# Tuning an antibody Fv against antitoxin HicB

The target is antitoxin HicB from Rothia: MSIPREKLYTYRVEWSEEDQEFVGTVAEFPSLSCLADSSLDALSGIQQVVLQAIDILEEEGKPVPEP

The starting Fv, numbered sequentially along each chain: VH: QVQLVQSGAEVKKPGASVKVSCKAFGYTFTSAYIHWVRQAPGQGLEWVGWIKPSSGYTKYAQKFQGRVTMTRDTSISTAYMELSRLRSDDTAVYYCARFPIKTAIPALDVWGQGTMVTVSS VL: DIQMTQSPSSVSASVGDRVTIACRASQDISGKLNWYQQRPGKAPQLLIYAAEFLLSGVPSRFSGSGSGTDFTLTINSLQPEDFATYYCQQHYSSSLTFGGGTKLEIK

The two are predicted to dock like this:
């Protein structure tokens, strides 16, 4: 079995002074983000948000972005 | 069941203050921001500000800066919004709503039932 | 502050119609745009997050699209329960702002 698709996307985690949280983002889904109180949680959180988005897109028959 | 339950309606005179409460049920209170949003009769939604329950850190809309104070008591999973120096155009329904962090949807996903605040002379 | 401009302010339509509601941001918001439905006398309810993703349990006749500054909510084949007011809301900034609302009325 290959690496799960959501792990192949390009993720970024950075501190947001404005939000007072770490912010996880993903290049292939620019509209998605996740706030968390640690860098690790922000990374795992945005990956879970991406999985939820992929499930929705597939259920609706819409294209899923390529990594 | 995730739920936000707000305190009851208030009638105030101009110049007074009001404090609205918002009690959280069914989730870890510190896992989401609490936002306050108001709606004047027949009008749209207006963001007032937010509080981060874990730290107590707040951010207010510029329009309310200096008149609003948001607080919380984590021991009873309750957020509060206090608005001072009330005037007639503060008459509105005041909602609390949560904005989850971590793996949750980045939106105001659960709203309280609203608290009507009427300011009349 | 990021200004959100919603149009039209109201629309009359019949059951079965297709309705499109527009929302424009004063700057690029990277798709961080949510849609809410508010029925008369009720609190708003989340419909769509991140411009296009339907919340679980929201009927598939609802759809969202857009990017940059221009976003739309579309309701295909209107149902009686869809007559409500709709709001867009950006969260690109930690200071949230809402559109002015679009009231959808039965013709």
């Amino acid at each position: 079995m290959s690496i799960p698709r959501e792990k192949l996307y390009t993720y970024r985690v950075e501190w947001s002074e404005e939000d007072q949280e770490f912010v996880g983002t993903v290049a292939e889904f620019p509209s998605l983000s996740c706030l968390a109180d640690s860098s690790l949680d922000a990374l795992s959180g945005i990956q879970q948000v991406v999985l939820q988005a992929i499930d929705i897109l597939e259920e609706e028959g819409k294209p899923v972005p390529e990594p | 069941q995730v739920q936000l339950v707000q305190s009851g309606a208030e009638v105030k005179k101009p110049g007074a203050s009001v404090k609205v409460s918002c009690k959280a049920f069914g989730y870890t209170f510190t896992s989401a921001y609490i936002h306050w949003v108001r709606q004047a009769p027949g009008q749209g939604l207006e963001w007032v500000g937010w509080i981060k329950p874990s730290s107590g850190y707040t951010k207010y809309a510029q329009k309310f800066q200096g008149r609003v104070t948001m607080t919380r008591d984590t021991s009873i999973s309750t957020a509060y919004m206090e608005l001072s120096r009330l005037r007639s155009d503060d008459t509105a329904v005041y909602y609390c709503a949560r904005f989850p962090i971590k793996t949750a949807i980045p939106a105001l996903d659960v709203w309280g039932q609203g608290t009507m605040v009427t300011v009349s002379s | 502050d990021i200004q959100m401009t919603q149009s039209p302010s109201s629309v009359s339509a019949s059951v079965g119609d297709r309705v499109t509601i527009a929302c424009r941001a004063s700057q690029d918001i990277s798709g961080k745009l949510n849609w809410y439905q508010q029925r008369p006398g009720k609190a708003p309810q989340l419909l769509i997050y991140a411009a296009e993703f339907l919340l679980s349990g929201v009927p598939s006749r609802f759809s969202g699209s857009g990017s940059g500054t221009d976003f739309t909510l579309t309701i295909n084949s209107l149902q009686p329960e869809d007559f409500a007011t709709y709001y867009c809301q950006q969260h690109y900034s930690s200071s949230l702002t809402f559109g002015g609302g679009t009231k959808l009325e039965i013709k």

All structures and binding effects described here are computed predictions, not measurements.

## The VH loops around target E21 and L35

The first candidate is VH K102W. This CDR-H3 lysine rests against target A36 and shares a backbone hydrogen bond with target L35. Predicted binding is on par with that of the starting Fv, which remains the working design. The tryptophan reaches target C34, D41, G45 and Q48, but VH Y33 and K52 lose hydrogen bonds to the target backbone, perhaps cancelling the gain.

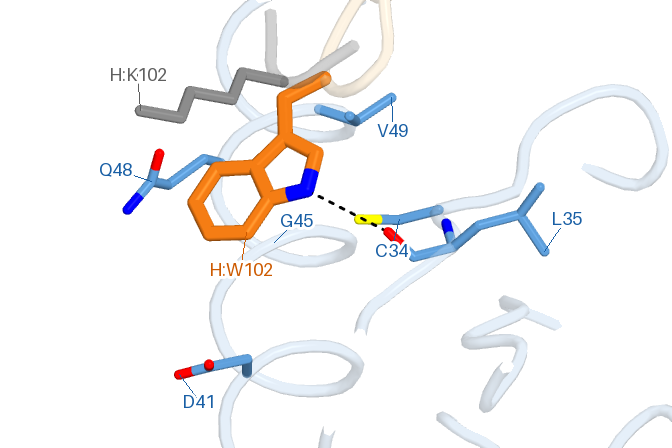
VH K102W near target C34, L35 and D41, with the old side chain gray, the new orange and target residues blue. In every panel, a dashed line is a polar contact in that particular model; the text goes by what most predictions agree on, which may be fewer bonds.

VH K52V replaces a CDR-H2 lysine that forms a salt bridge with target E21 and hydrogen-bonds to the backbone of target Q20. The mutation is expected to lower affinity sharply. No reliable pose emerges, but valine's side chain could supply neither polar interaction.

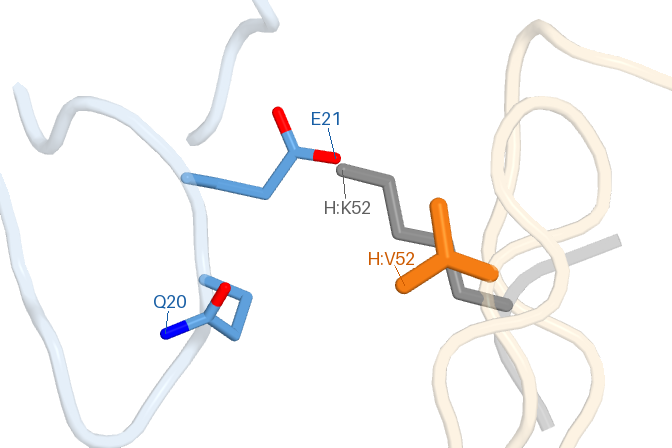
VH K52V beside target Q20 and E21.

VH K52Y exchanges the same lysine for an aromatic ring. With it, the target is predicted to find the Fv a far looser partner. The pose is again uncertain. Both replacements remove the positive charge, which suggests that it matters, and the lysine stays.

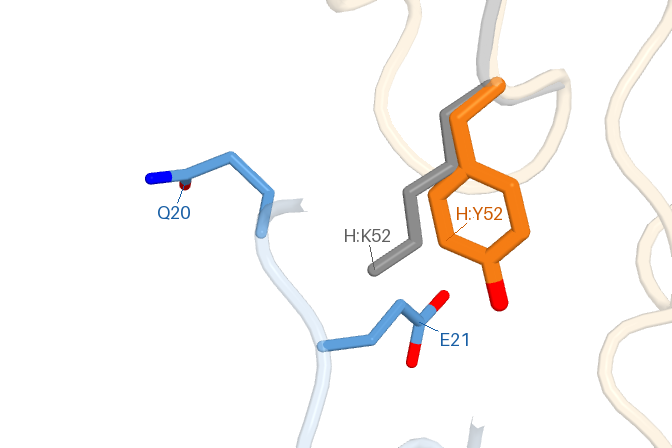
VH K52Y overlaid on the earlier pose, beside target Q20 and E21.

VH I101L reshapes a side chain lying against target E21 and L35. What it produces in the model is unaltered binding, so it is set aside. Leucine touches the same pair, apparently offering equivalent chemistry.

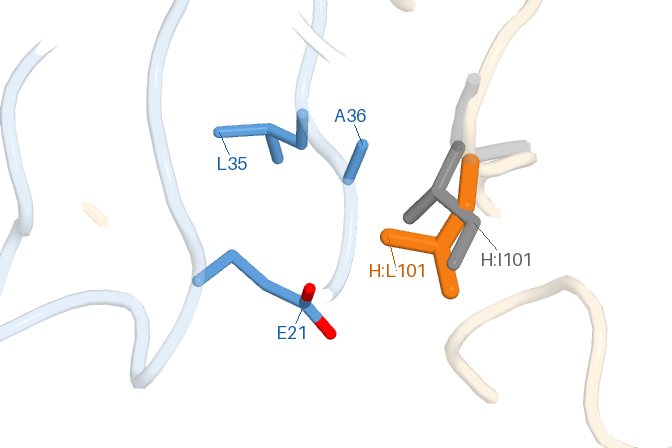
VH I101L with target E21, L35 and A36.

The next candidate pairs VH W50F with VL S30T. The tryptophan only grazes target E18 and D19, and the serine target P30 and S31. Predicted binding matches that of the working design, which stays unchanged. Phenylalanine makes no lasting contact and threonine remains peripheral, so probably little is at stake.

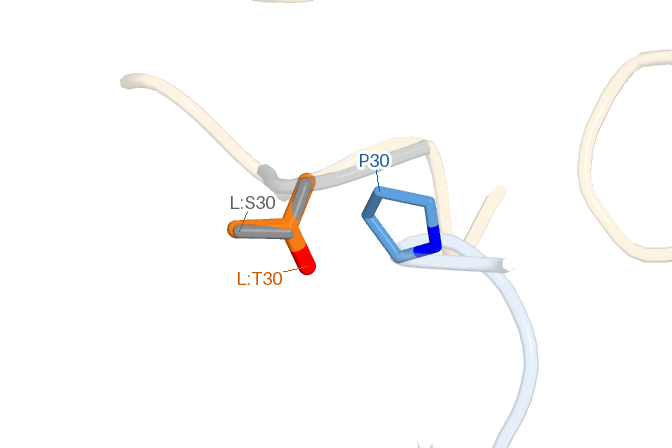
VL S30T beside target P30.

VH P106Y replaces a proline that just brushes target S33. It is expected to leave affinity intact and is not adopted. Tyrosine lies along target S33, C34 and L35 and bonds to the L35 backbone, but contacts lost by VH Y33, VL K32 and VL Y49 may offset this.

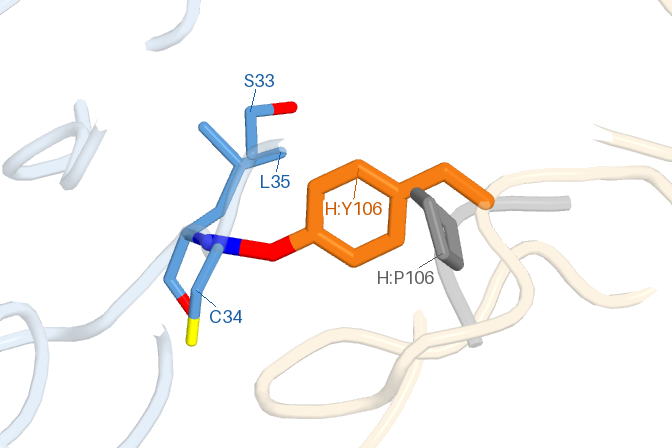
VH P106Y along target S33, C34 and L35.

VH Y33F alters a CDR-H1 tyrosine that hydrogen-bonds to the backbone of target D19 and leans on target E21 and L35. With this mutation, the Fv is predicted to be a tighter partner, and it becomes the working design. The ring stays against target E21 without the hydrogen bond. The contacts do not explain the gain, though a partly buried hydroxyl can cost more in lost hydration than its bond repays.

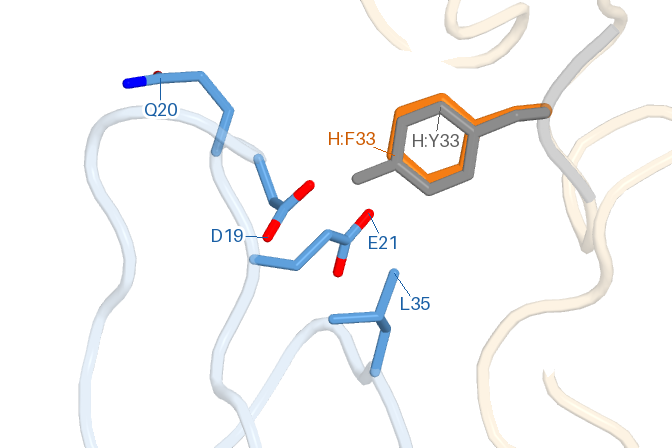
VH Y33F among target D19, Q20, E21 and L35.

VH I101K puts a charge where isoleucine meets target E21 and L35. The computed result is tighter binding, and the mutation joins VH Y33F in the working design. Lysine still lies against target E21 and forms salt bridges with both E21 and D37. Since leucine makes no difference here, pairing with these acids is the likely benefit.

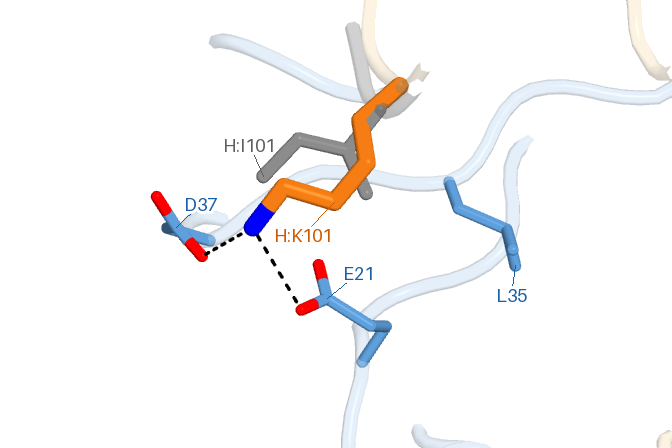
VH I101K with target E21, L35 and D37.

## CDR-L2 and CDR-H1

VL F53W enlarges a ring seated on the hydrophobic patch of target L32, A53, I56 and L57. Predicted binding is far worse than that of the working design. Tryptophan keeps those neighbors and adds target F29, but VH T103 and VL K32 lose hydrogen bonds to target Q52 and P30, respectively. The extra bulk may nudge the Fv out of position.

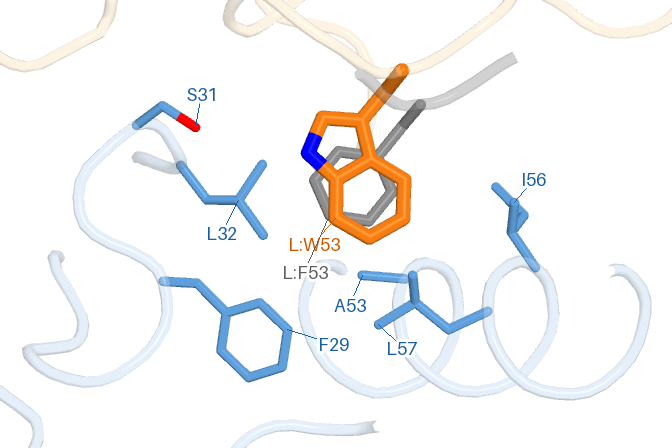
VL F53W against target F29, L32, A53, I56 and L57.

VH F33V comes together with VL L54Y. The phenylalanine contacts target E21 and L35 in the working design, while the leucine skims target I56 and E60. The pair is expected to lower affinity. Tyrosine gains a hydrogen bond to target E60, but valine has no stable contact. Losing the VH ring is a plausible cause, although the two effects cannot be separated.

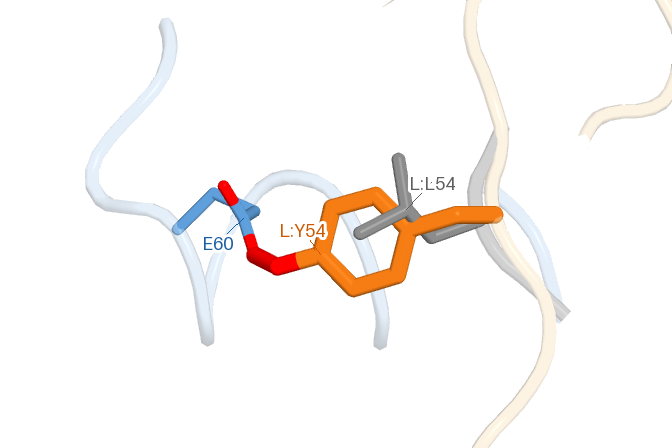
VL L54Y beside target E60.

## CDR-H3 and the surrounding rim

VH P106Y returns, now alongside VH F33 and K101, with the proline still hardly touching target S33. This time the target is predicted to find the Fv a looser partner. Tyrosine makes the same contacts as before, but VH T103 lets go of target Q48 and Q52, and VH K52 loses its packing against target E21. A mutation's effect seems to depend on its neighbors.

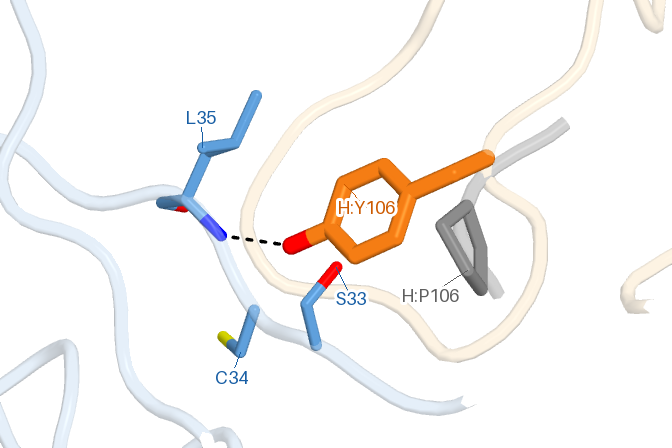
VH P106Y beside target S33, C34 and L35.

VH K102M removes a lysine that now forms a salt bridge with target D41 as well as its backbone bond with target L35. What it produces is weaker predicted binding. Methionine touches target C34 and keeps neither interaction. The backbone bond passes to VH K101, suggesting an unfavorable shift of the loop.

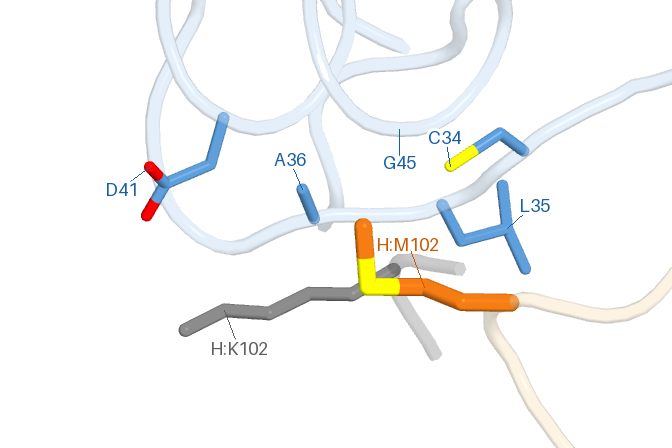
VH K102M near target C34, L35 and D41.

VL L54H changes the leucine on the fringe of target I56 and E60. Modelled binding is level with that of the working design, so leucine stays. Histidine hydrogen-bonds to target E60, but at the rim, competition from water probably makes that bond worth little.

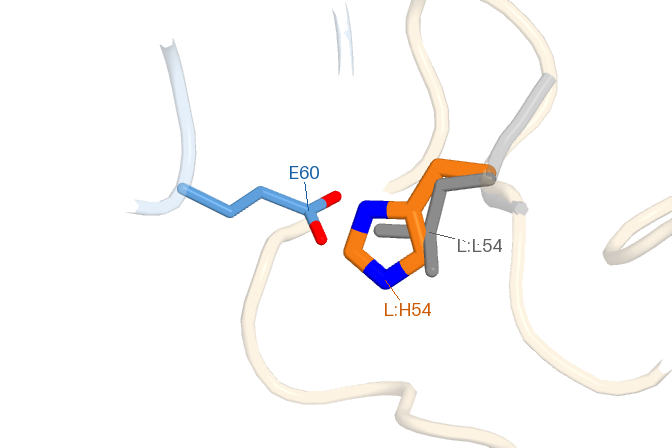
VL L54H beside target E60.

VH K102W is next combined with VL G31H. The lysine engages target L35 and D41, while the glycine scarcely reaches target S31. Together they are expected to reduce affinity. Histidine adds little contact. Tryptophan meets target C34 and G45 and bonds to the L35 backbone through its side chain, while VH K101 loses its salt bridge with target D37. A disturbed CDR-H3 may be responsible, but neither mutation is tested alone on this working design.

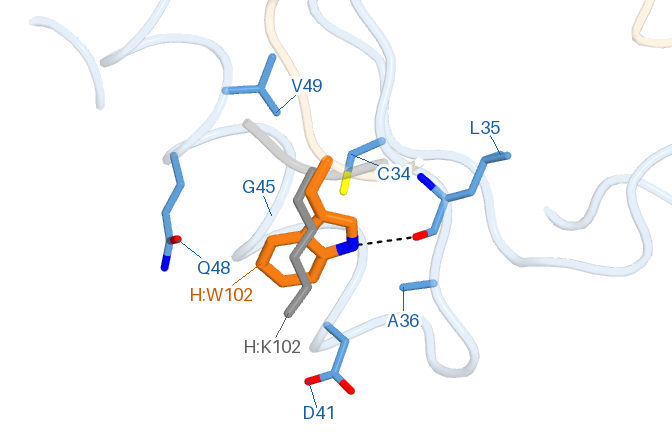
VH K102W near target C34, L35 and G45, with the old Fv overlaid on the new pose.

VH Y57Q and VL S30F replace a tyrosine resting on target Q20 and a serine grazing target P30 and S31. With both built in, the Fv is predicted to be a looser partner. The new residues keep the same neighbors, so their contacts offer no clear explanation. Elsewhere, the backbone bond with target L35 again moves from VH K102 to K101.

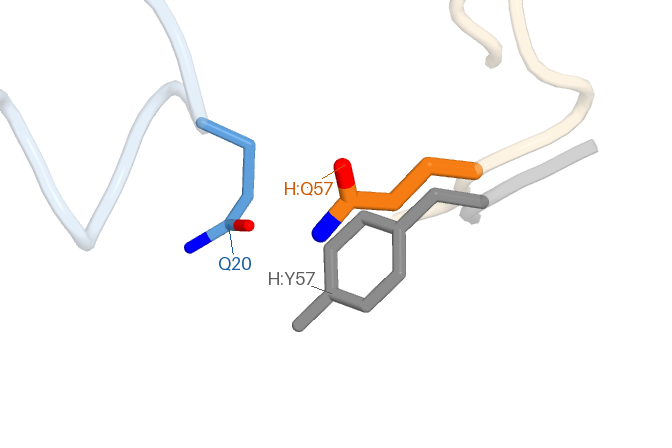
VH Y57Q beside target Q20.

VH K102R and VH P106L change both the lysine engaging target L35 and D41 and the proline near target S33. The pair produces much tighter predicted binding and enters the working design. Arginine keeps the backbone bond, touches target A36 and bridges to both D37 and D41, while leucine settles on target S33 and L35. Broader charge pairing, better hydrophobic packing or both could be responsible.

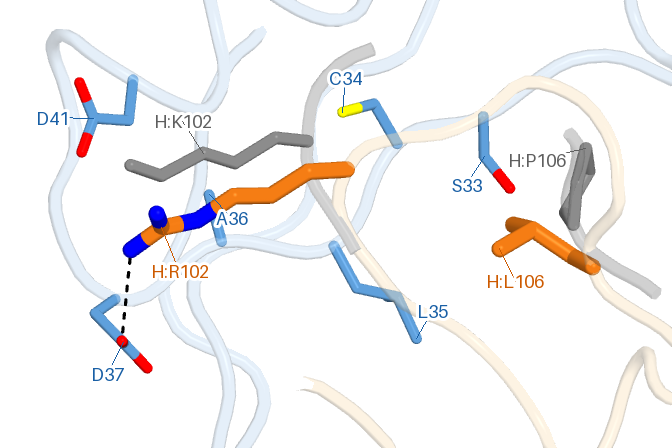
VH K102R and P106L with target S33, L35, D37 and D41.

## VL against the target helix

VL Y49I and VL F53Y alter a framework tyrosine that now only brushes target I56 and the ring on target A53, I56 and L57. Predicted binding falls far below that of the working design. Isoleucine makes no persistent contact, while the new tyrosine covers the same patch plus target L32. Its hydroxyl may be unwelcome among nonpolar residues, or VL Y49 may be needed to support the loop.

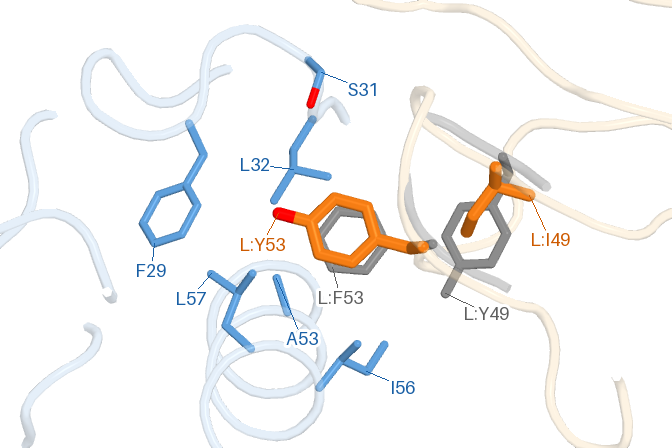
VL F53Y and Y49I near target L32, A53, I56 and L57.

## CDR-H3 beside target D37 and D41

VH R102G removes the side chain that touches target A36 and pairs with target D37 and D41. It is expected to leave affinity about the same, and the working design keeps arginine. Glycine retains only the backbone bond with target L35. The salt bridges therefore look dispensable here, hinting that VH L106 supplies much of the earlier gain, though it is never tested alone.

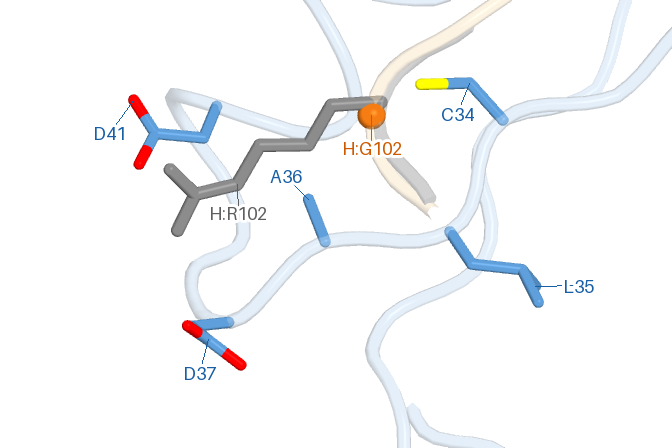
VH R102G near target L35, A36, D37 and D41.

## The whole interface

The best design carries VH Y33F, I101K, K102R and P106L, and is predicted to bind far better than the starting Fv.

Its sequence: VH: QVQLVQSGAEVKKPGASVKVSCKAFGYTFTSAFIHWVRQAPGQGLEWVGWIKPSSGYTKYAQKFQGRVTMTRDTSISTAYMELSRLRSDDTAVYYCARFPKRTAILALDVWGQGTMVTVSS VL: DIQMTQSPSSVSASVGDRVTIACRASQDISGKLNWYQQRPGKAPQLLIYAAEFLLSGVPSRFSGSGSGTDFTLTINSLQPEDFATYYCQQHYSSSLTFGGGTKLEIK

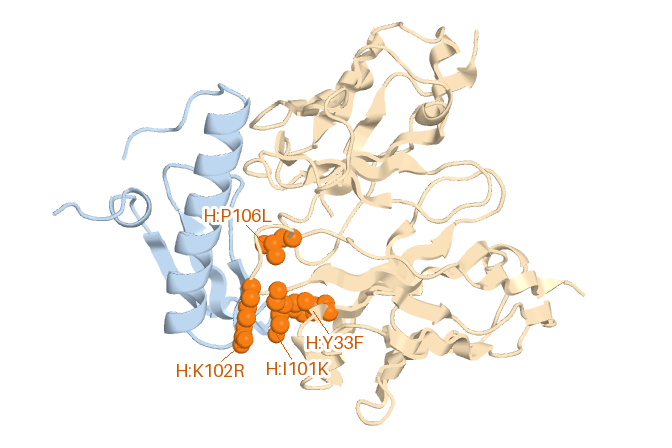
The final complex, with the target pale blue, the Fv pale orange and the mutated side chains as orange spheres.

The predictions favor positive charge facing the target's acids: VH K52 at target E21, and VH K101 at target E21 and D37. They also favor phenylalanine at VH 33 and at VL 53, the latter on target A53, I56 and L57. VH K59, VL S93 and VL S94 hold target E18, although no candidate tests them.

Along target S33 to L35, the preferred CDR-H3 has leucine at VH 106 and a backbone hydrogen bond from VH 102, where arginine and glycine serve about equally well.

The predictions argue against removing the charge at VH 52 or enlarging VL F53. Tyrosine at VH 106 and large nonpolar residues at VH 102 are neutral at best, and extra hydrogen bonds to target E60 show no benefit. Added contacts are best judged by what the rest of the interface gives up to make room for them.